# Side-chain swaps in a minibinder against a HEPN domain protein

The target was a HEPN domain-containing protein from Methanomicrobiales.

Target sequence: MTDYEEIGDRWIKQAVHDLQIAEKNLSIAGFDSAAFYSHQSVEKLLKGLISVSGRSIPRTHDLERLGVLLECPDEILPDLIDLMGDYQTSRYPDMSEVIPCEYYTEAIARDRIRKAQKIFAVLLYPDGSNP

Starting binder, 72 residues: MEKVIDKILKKYAKEIKEKTKGDKEKIKRFIKALKYFAKHPNDPKALINLYEAMPGGLVIKAKKIIAEIRSQ

The two are predicted to dock like this:
């Protein structure tokens, strides 16, 4: 196992944990945190998959750039773009017109978690042709 | 389906023991997640739970293990 594979394994483990944390925040009405951890889970997953492929992890939070680098299927690229805004909007009350605790509703948080879950499913199921 | 779980556990037995350091509770959680995924192979939640229960250092084998289950 290469250093890149070992690093990627750790990033993917953390990515899965972060998605579960997003889901737990939903259950306690922490909708801004649920959106933040939805973004974080996907960022870590993409970085982990880049590392497993034998490449160094890019220093960026740009989910679209990471997705392009991984050649992600077109079906999830819009979801990556949708999640990109949640990194700043969910954390910084001066980055949008509406502060995070008022912007993020249960419906928005559920939508972000659903998008993250879809991205995980698309990227973590095996290619049917690979033994 | 029960046969594929036994085959996977036998095939990866050394790695499972090494990566869990023989922790019986971690091994039980992993086996439970494998069995649940085998019953629900198209459920993304079962997939995510399997990855969560996967011992660290074995996650890079996850797609191969999942493919073996789904080829049933």
């Amino acid at each position: 196992m290469t250093d890149y594979e070992e690093i990627g394994d750790r990033w993917i483990k953390q990515a899965v944990h972060d998605l579960q944390i997003a889901e737990k925040n939903l259950s306690i009405a922490g909708f801004d945190s649920a959106a933040f951890y939805s973004h974080q889970s996907v960022e870590k997953l993409l970085k982990g998959l880049i590392s497993v492929s034998g490449r160094s992890i890019p220093r960026t939070h740009d989910l679209e750039r990471l997705g392009v680098l991984l050649e992600c299927p077109d079906e999830i690229l819009p979801d990556l773009i949708d999640l990109m805004g949640d990194y700043q909007t969910s954390r910084y009350p001066d980055m949008s017109e509406v502060i995070p605790c008022e912007y993020y509703t249960e419906a928005i948080a559920r939508d972000r978690i659903r998008k993250a879950q879809k991205i995980f499913a698309v990227l973590l199921y095996p290619d049917g042709s690979n033994p | 389906m029960e046969k594929v779980i036994d085959k996977i556990l036998k095939k990866y037995a050394k790695e499972i023991k090494e990566k869990t350091k023989g922790d019986k509770e971690k091994i039980k959680r992993f086996i439970k997640a494998l069995k649940y995924f085998a019953k629900h192979p198209n459920d993304p939640k079962a997939l995510i739970n399997l990855y969560e229960a996967m011992p660290g250092g074995l996650v890079i084998k996850a797609k191969k293990i999942i493919a073996e289950i789904r080829s049933q």

All structures and outcomes here are computed predictions, and none has been tested by experiment.

## Binder helices 3 and 4 and the loop between them

Trial 1. The outcome of Y51W was a large predicted loss of binding. Tyr51, on binder helix 3, had rested against target Val16 and Leu124 and hydrogen-bonded to the Leu124 backbone. With tryptophan there, the binder could not be placed reliably. The larger ring lacks tyrosine's hydroxyl and may also have fitted the space poorly. The starting design remained the current lead.

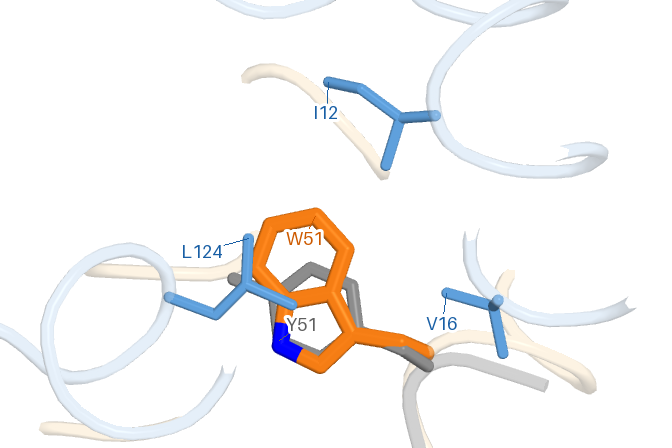
Y51W, with the old side chain in gray, the new one in orange, and target Ile12, Val16 and Leu124 in blue. Each close-up shows one of several predicted models, with close polar atoms joined by dashes; the discussion ignores those that don't recur across predictions.

Trial 2. The I60K form of the binder was predicted to grip the target less tightly. Ile60, in the loop after binder helix 3, had touched target Met1, Glu5 and Asp9, with a backbone hydrogen bond to Asp9. Lysine kept only Glu5, forming a salt bridge with it. Binder Asn42 reached target Pro131, but binder Gly57 and Val59 lost their own backbone bonds to Asp9. The charge pair apparently did not make up for a loosened loop, and the swap was dropped.

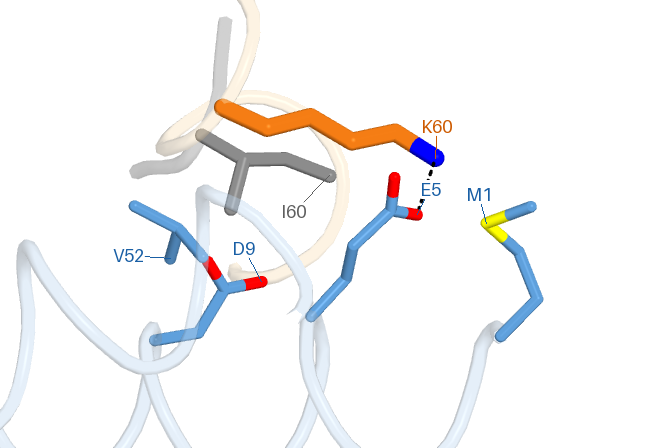
I60K with target Met1, Glu5, Asp9 and Val52.

Trial 3. A67Q: no real change in predicted binding. Ala67, on binder helix 4, had touched target Pro126, and glutamine did the same. The longer, polar side chain found no new partner, so the current lead kept alanine.

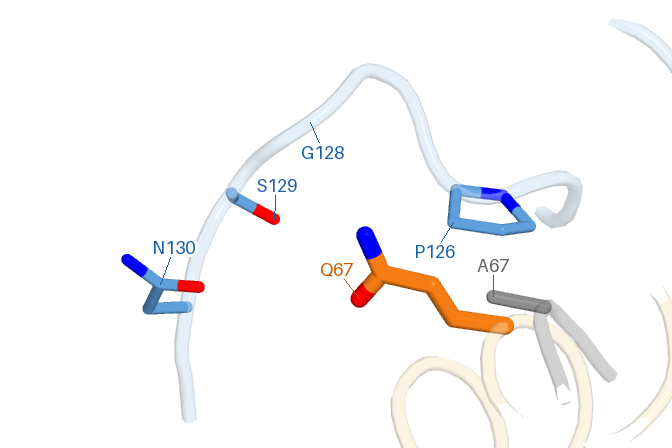
A67Q with target Pro126, Gly128, Ser129 and Asn130.

Trial 4. Benchmarked against the current lead, the L47N variant ranked far lower for predicted binding. Leu47, on binder helix 3, had lain against target Leu124 and Tyr125, whereas the variant had no dependable binding position. A polar amide is costly to bury without hydrogen-bond partners, which probably made asparagine a poor match for this nonpolar surface. Leucine stayed.

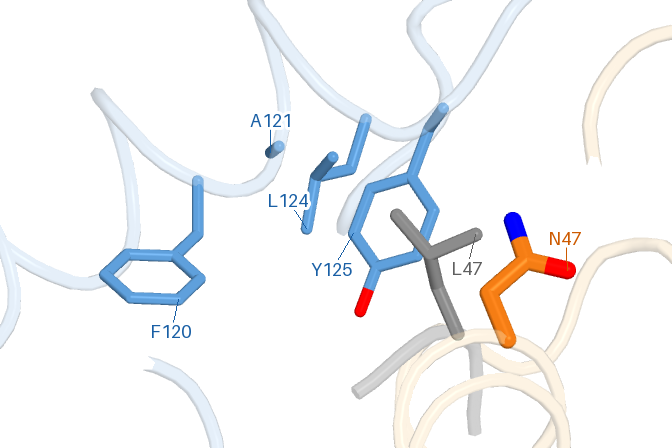
L47N with target Phe120, Ala121, Leu124 and Tyr125.

## Around target Tyr125 and Pro126

Trial 5. When P41W was put into the binder, predicted affinity rose. Pro41, in the loop before binder helix 3, had met target Tyr125 through a backbone hydrogen bond. Tryptophan preserved that bond and also leaned against the tyrosine. Elsewhere, binder Asn42 gained contact with target Pro131, while binder Arg70 left Tyr125. The broad indole ring likely helped by covering surface that proline could not reach. This variant became the current lead.

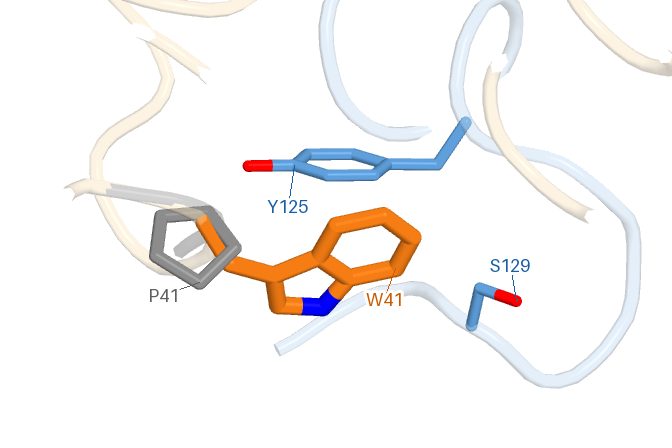
P41W with target Tyr125 and Ser129.

Trial 6. The outcome of I66F was a steep drop in predicted binding. Ile66, on binder helix 4, had sat against target Pro126, and with phenylalanine the modelled complex became uncertain. Aromatic rings often pair well with proline, but this one may have been too bulky for the site or for the binder's own fold. It was not kept.

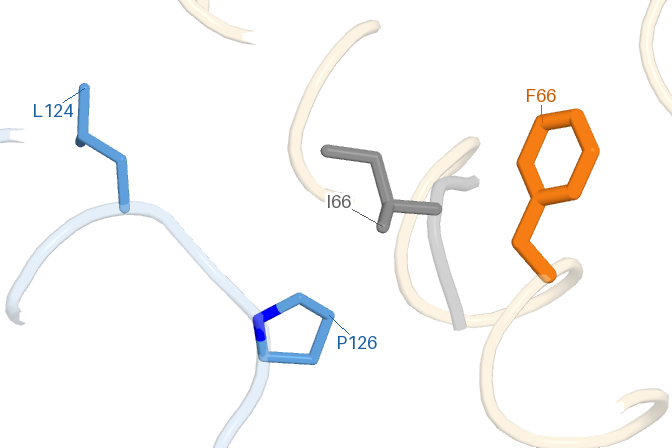
I66F, with the variant laid onto the earlier design's pose, beside target Leu124 and Pro126.

Trial 7. The G56Q/I66L form was predicted to hold the target more tightly. Gly56, in the binder loop after helix 3, had only grazed target Asp9 and Lys13, and glutamine brushed those and Arg10 just as lightly. Leu66 touched target Pro126 as isoleucine had, while binder Ala67 lost that contact. These small changes did not explain the gain, and neither swap could be credited alone. Both were carried forward, joining Trp41 in the current lead.

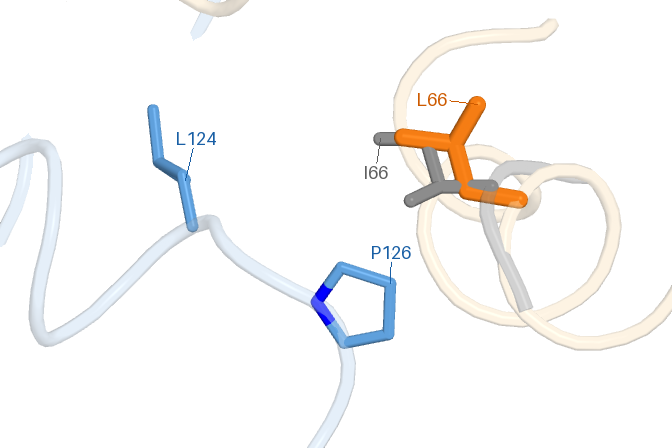
I66L with target Leu124 and Pro126.

## The contact face of binder helix 3

Trial 8. Y51V: a much worse binder by prediction. Tyrosine had spanned target Val16 and Leu124 and bonded to the Leu124 backbone, but valine left the binder without a credible placement. It is much shorter and has no side-chain hydrogen-bonding group. Together with the tryptophan result, this suggested that the site needed tyrosine's particular shape or hydroxyl, and Tyr51 was retained.

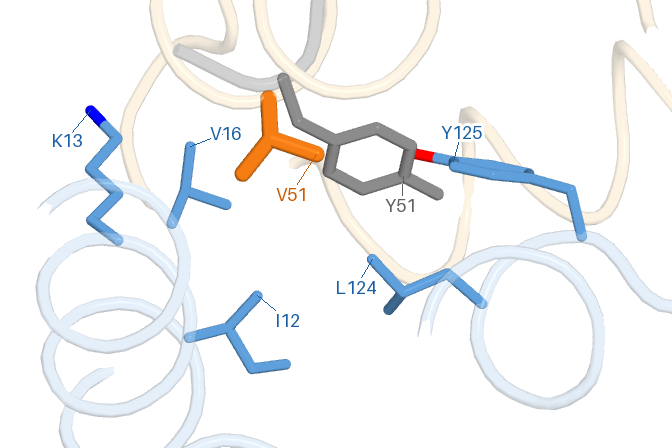
Y51V with target Ile12, Lys13, Val16, Leu124 and Tyr125.

Trial 9. Set against the current lead, the I48V/Y51F variant ranked far lower for predicted binding. The binder shifted on the target. Ile48 had touched target Leu19 and Phe120, whereas Val48 met Val16 and Gln20. Phe51 lay among target Ile12, Val16, Phe120 and Leu124, without tyrosine's hydrogen bond.

Binder Phe37, Pro44 and Leu47 found new contacts with target Leu124, Gln117 and Phe120, respectively. However, binder Trp41 lost its bond to Tyr125 and its contact with Ser129, and Asn42 left Pro131. The missing hydroxyl may have let the helix slide, though the shorter side chain at 48 could also have been responsible. Neither swap was kept.

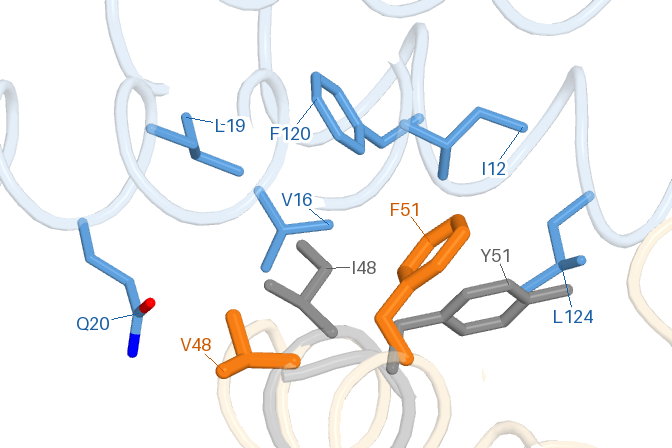
Y51F and I48V with target Ile12, Val16, Leu19, Gln20, Phe120 and Leu124.

## The binder loops and their flanking helices

Trial 10. When Q56I/L66P went into the binder, predicted affinity fell sharply. Binder Gln56 had skimmed target Asp9, Arg10 and Lys13, and Leu66 had rested on Pro126. The variant gave no trustworthy arrangement to compare. Proline tends to break helices and may have disrupted helix 4, but the isoleucine beside charged target residues could not be ruled out. The pair was discarded.

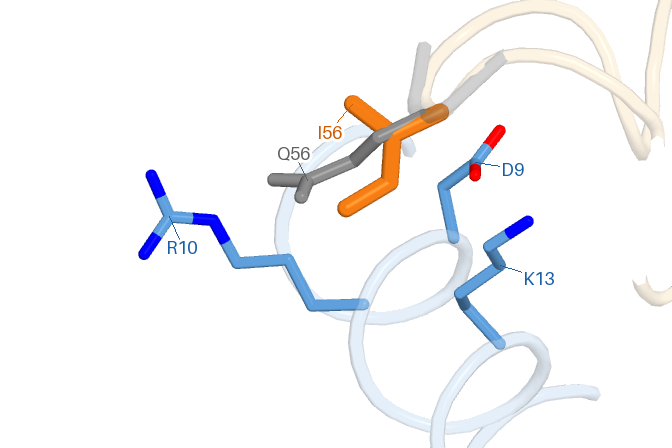
Q56I with target Asp9, Arg10 and Lys13.

Trial 11. The outcome of V59I was essentially unchanged predicted binding. Binder loop residue Val59 had contacted target Asp9, Ile12 and Lys13, with a backbone hydrogen bond to Asp9. Isoleucine kept all of this except the Lys13 contact. The two branched, nonpolar side chains seemed interchangeable here, and the current lead kept valine.

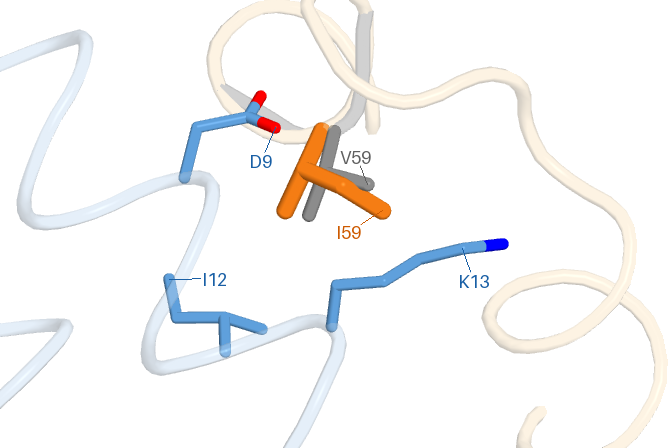
V59I with target Asp9, Ile12 and Lys13.

Trial 12. The F37R/M54L form was predicted to grip the target far less tightly. Phe37, on binder helix 2, had pressed against target Tyr125, and Met54, in the loop after helix 3, had made a backbone hydrogen bond to target Lys13. After the swaps, the binder's position was unresolved. Arginine put a charge in place of an aromatic contact, and leucine may have altered the loop, but the effects could not be separated. Both original residues stayed.

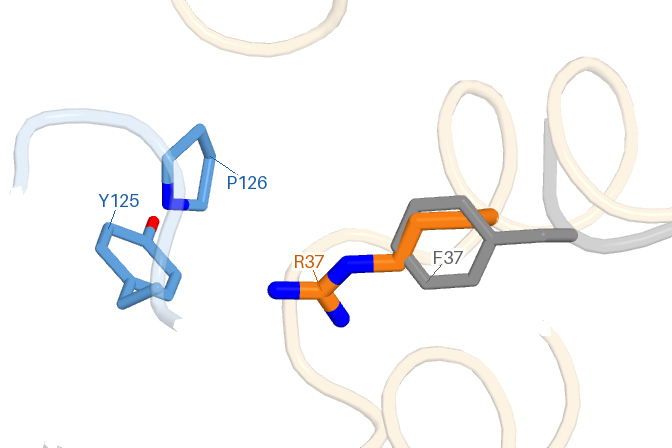
F37R with target Tyr125 and Pro126.

Trial 13. D43N/K63M: a far weaker binder in the prediction. Binder loop residue Asp43 had only a glancing contact with target Tyr125. Lys63, on binder helix 4, had lain along target Leu124 and Pro126, hydrogen-bonded to the Leu123 backbone and formed a salt bridge with Asp127. The variant could not be docked with confidence. Methionine lacks the amine behind those polar interactions, a plausible cause, although Asn43 also removed a charge and was never tested alone. The current lead was unchanged.

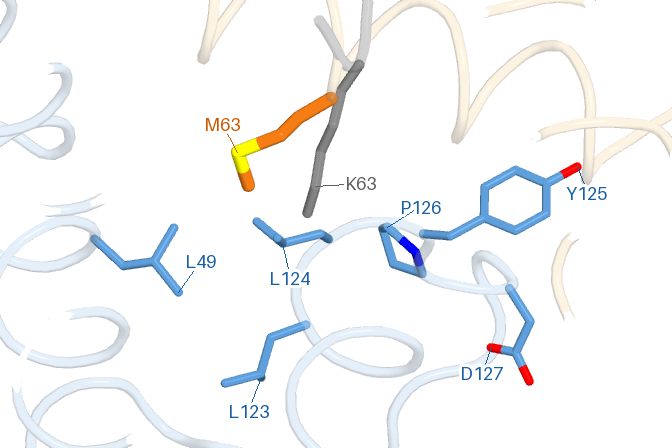
K63M with target Leu49, Leu123, Leu124, Tyr125, Pro126 and Asp127.

Trial 14. Compared with the current lead, the L58Q variant ranked much lower for predicted binding. Binder loop residue Leu58 had hydrogen-bonded to target Asp9 through its backbone, and glutamine still did, so the contacts did not account for the loss. The leucine side chain may have steadied the loop from within the binder. It was retained.

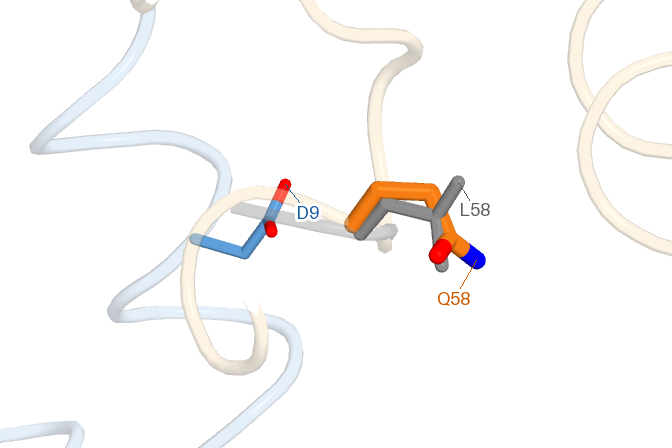
L58Q with target Asp9.

Trial 15. With M54F in the binder, predicted affinity dropped heavily. Binder Met54 had engaged target Lys13 through its backbone only, yet phenylalanine left no reliable binding mode. A flexible, unbranched side chain may have been needed to hold the loop's shape. That would also fit trial 12, where leucine came with a second swap. Methionine stayed.

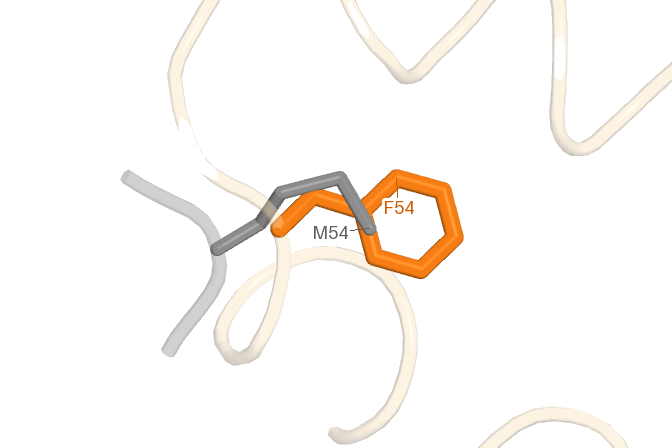
Close-up of M54F, with no target residue near enough to be drawn.

## Binder contacts with the target's terminal regions

Trial 16. The outcome of L47Q was a large loss of predicted binding. Binder Leu47 had covered target Leu124 and Tyr125, and with glutamine the placement of the binder was again uncertain. Glutamine reaches further than the asparagine of trial 4 but fared similarly, which pointed to polarity as the likely problem. The swap was dropped.

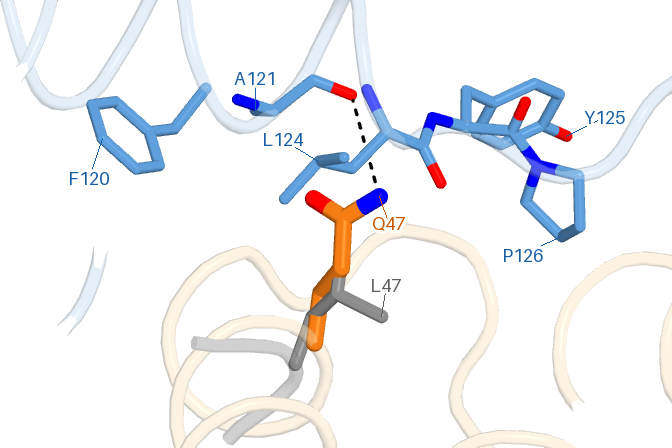
L47Q with target Phe120, Ala121, Leu124, Tyr125 and Pro126.

Trial 17. The I60F form was predicted to grip the target more firmly. Phenylalanine kept binder Ile60's contacts with target Met1, Glu5 and Asp9, including the backbone bond to Asp9, and extended to target Val52. Despite the acidic neighbors, this site seemed to reward nonpolar coverage, consistent with the loss predicted for lysine in trial 2. The variant became the current lead.

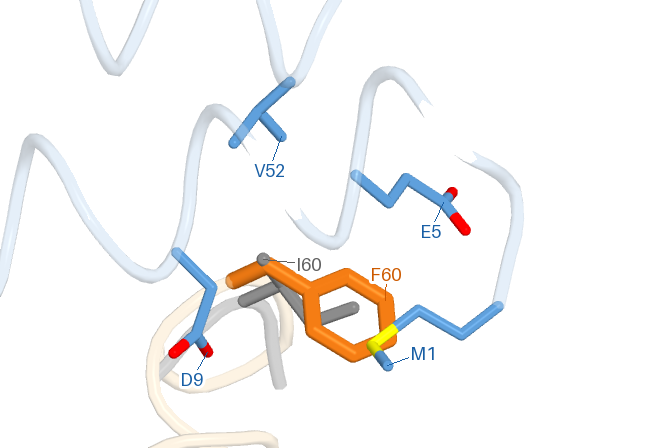
I60F with target Met1, Glu5, Asp9 and Val52.

Trial 18. I48R/E52G: a much poorer binder as modelled. On binder helix 3, Ile48 had contacted target Leu19 and Phe120, while Glu52 had lain against Val16 and Gln20 with a backbone bond to Lys13. Neither replacement held any consistent contact, and the binder moved. Its Trp41 lost contact with target Pro126 and a bond to the Ser129 backbone, and Asn42 left Pro131. Arginine brought charge to a nonpolar patch, while glycine removed a side chain and tends to weaken helices. Either could have caused the shift, and neither was kept.

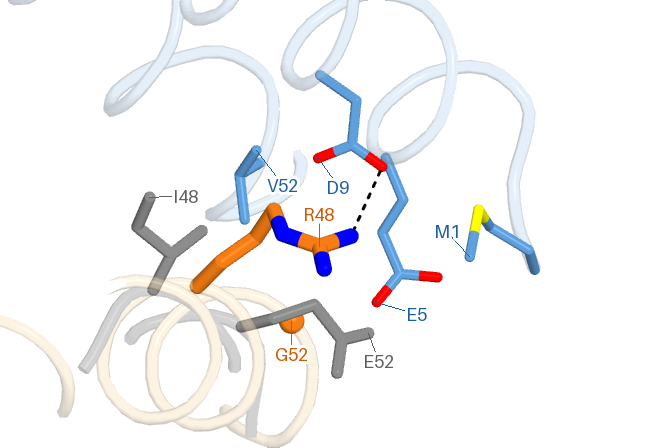
I48R and E52G, with the old binder laid onto the new pose and target Met1, Glu5, Asp9 and Val52 drawn.

Trial 19. Benchmarked against the current lead, the L66V variant ranked lower for predicted binding. Valine still touched target Pro126, as leucine had, and binder Ala67 regained that contact. However, binder Trp41 came away from target Pro126 and Ser129 and lost its bond to the Ser129 backbone. The smaller side chain may have changed how this target loop sat against the binder. Leucine stayed.

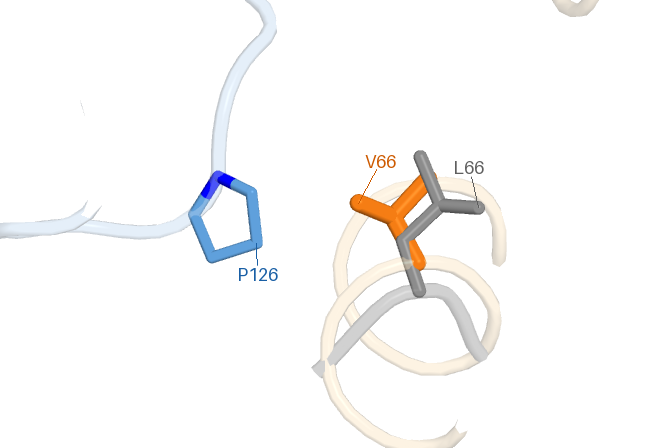
L66V with target Pro126.

## What the predictions favor for this target

The best design was the one from trial 17, carrying P41W/G56Q/I60F/I66L. Its predicted binding was far better than that of the starting design, and its interface was modelled with confidence.

Final binder: MEKVIDKILKKYAKEIKEKTKGDKEKIKRFIKALKYFAKHWNDPKALINLYEAMPQGLVFKAKKILAEIRSQ

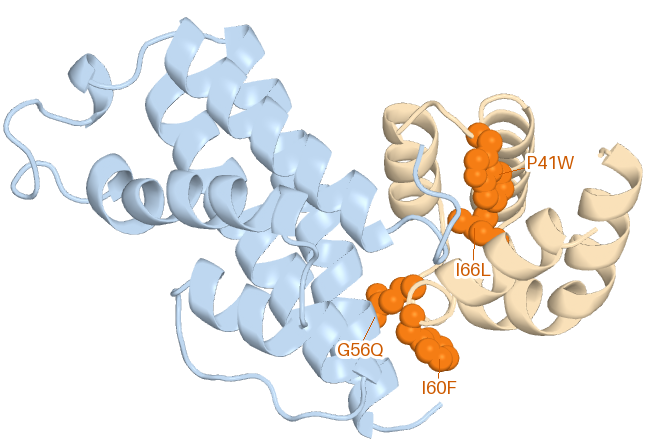
The whole final complex, with the target in pale blue, the binder in pale orange, and side chains that differ from the start as orange spheres.

On binder helix 3, the predictions favored a nonpolar Leu47 against target Leu124 and Tyr125, and a tyrosine at 51 that could bond to the Leu124 backbone. Ile48 covered target Leu19 and Phe120, and Glu52 met Lys13, Val16 and Gln20. Both looked worth keeping, although they were changed only in double swaps.

At the target's C-terminal loop, the predictions favored a large aromatic at binder position 41, with Trp41 spanning Tyr125, Pro126 and Ser129. Position 66 suited a medium aliphatic side chain against Pro126, with leucine preferred to valine. Binder Phe37 beside Tyr125 and Lys63 bonded to the Leu123 backbone also appeared useful, again on evidence from double swaps.

Near the target's N-terminus, the favored arrangement was a binder loop whose backbone bonded to Asp9 and Lys13, with phenylalanine at 60 reaching Met1 and Val52. Met54 and Leu58 mattered even though they met the target through their backbones. Position 59 accepted valine or isoleucine, and position 67 on helix 4 accepted alanine or glutamine. Gln56 was retained, but its own contribution was unknown.

The predictions argued against polar side chains at binder positions 47 and 58, phenylalanine at 54 or 66, and each replacement tried for Tyr51. They also argued against lysine at 60, where a new salt bridge came at the cost of nonpolar contact and the loop's backbone bonds to target Asp9.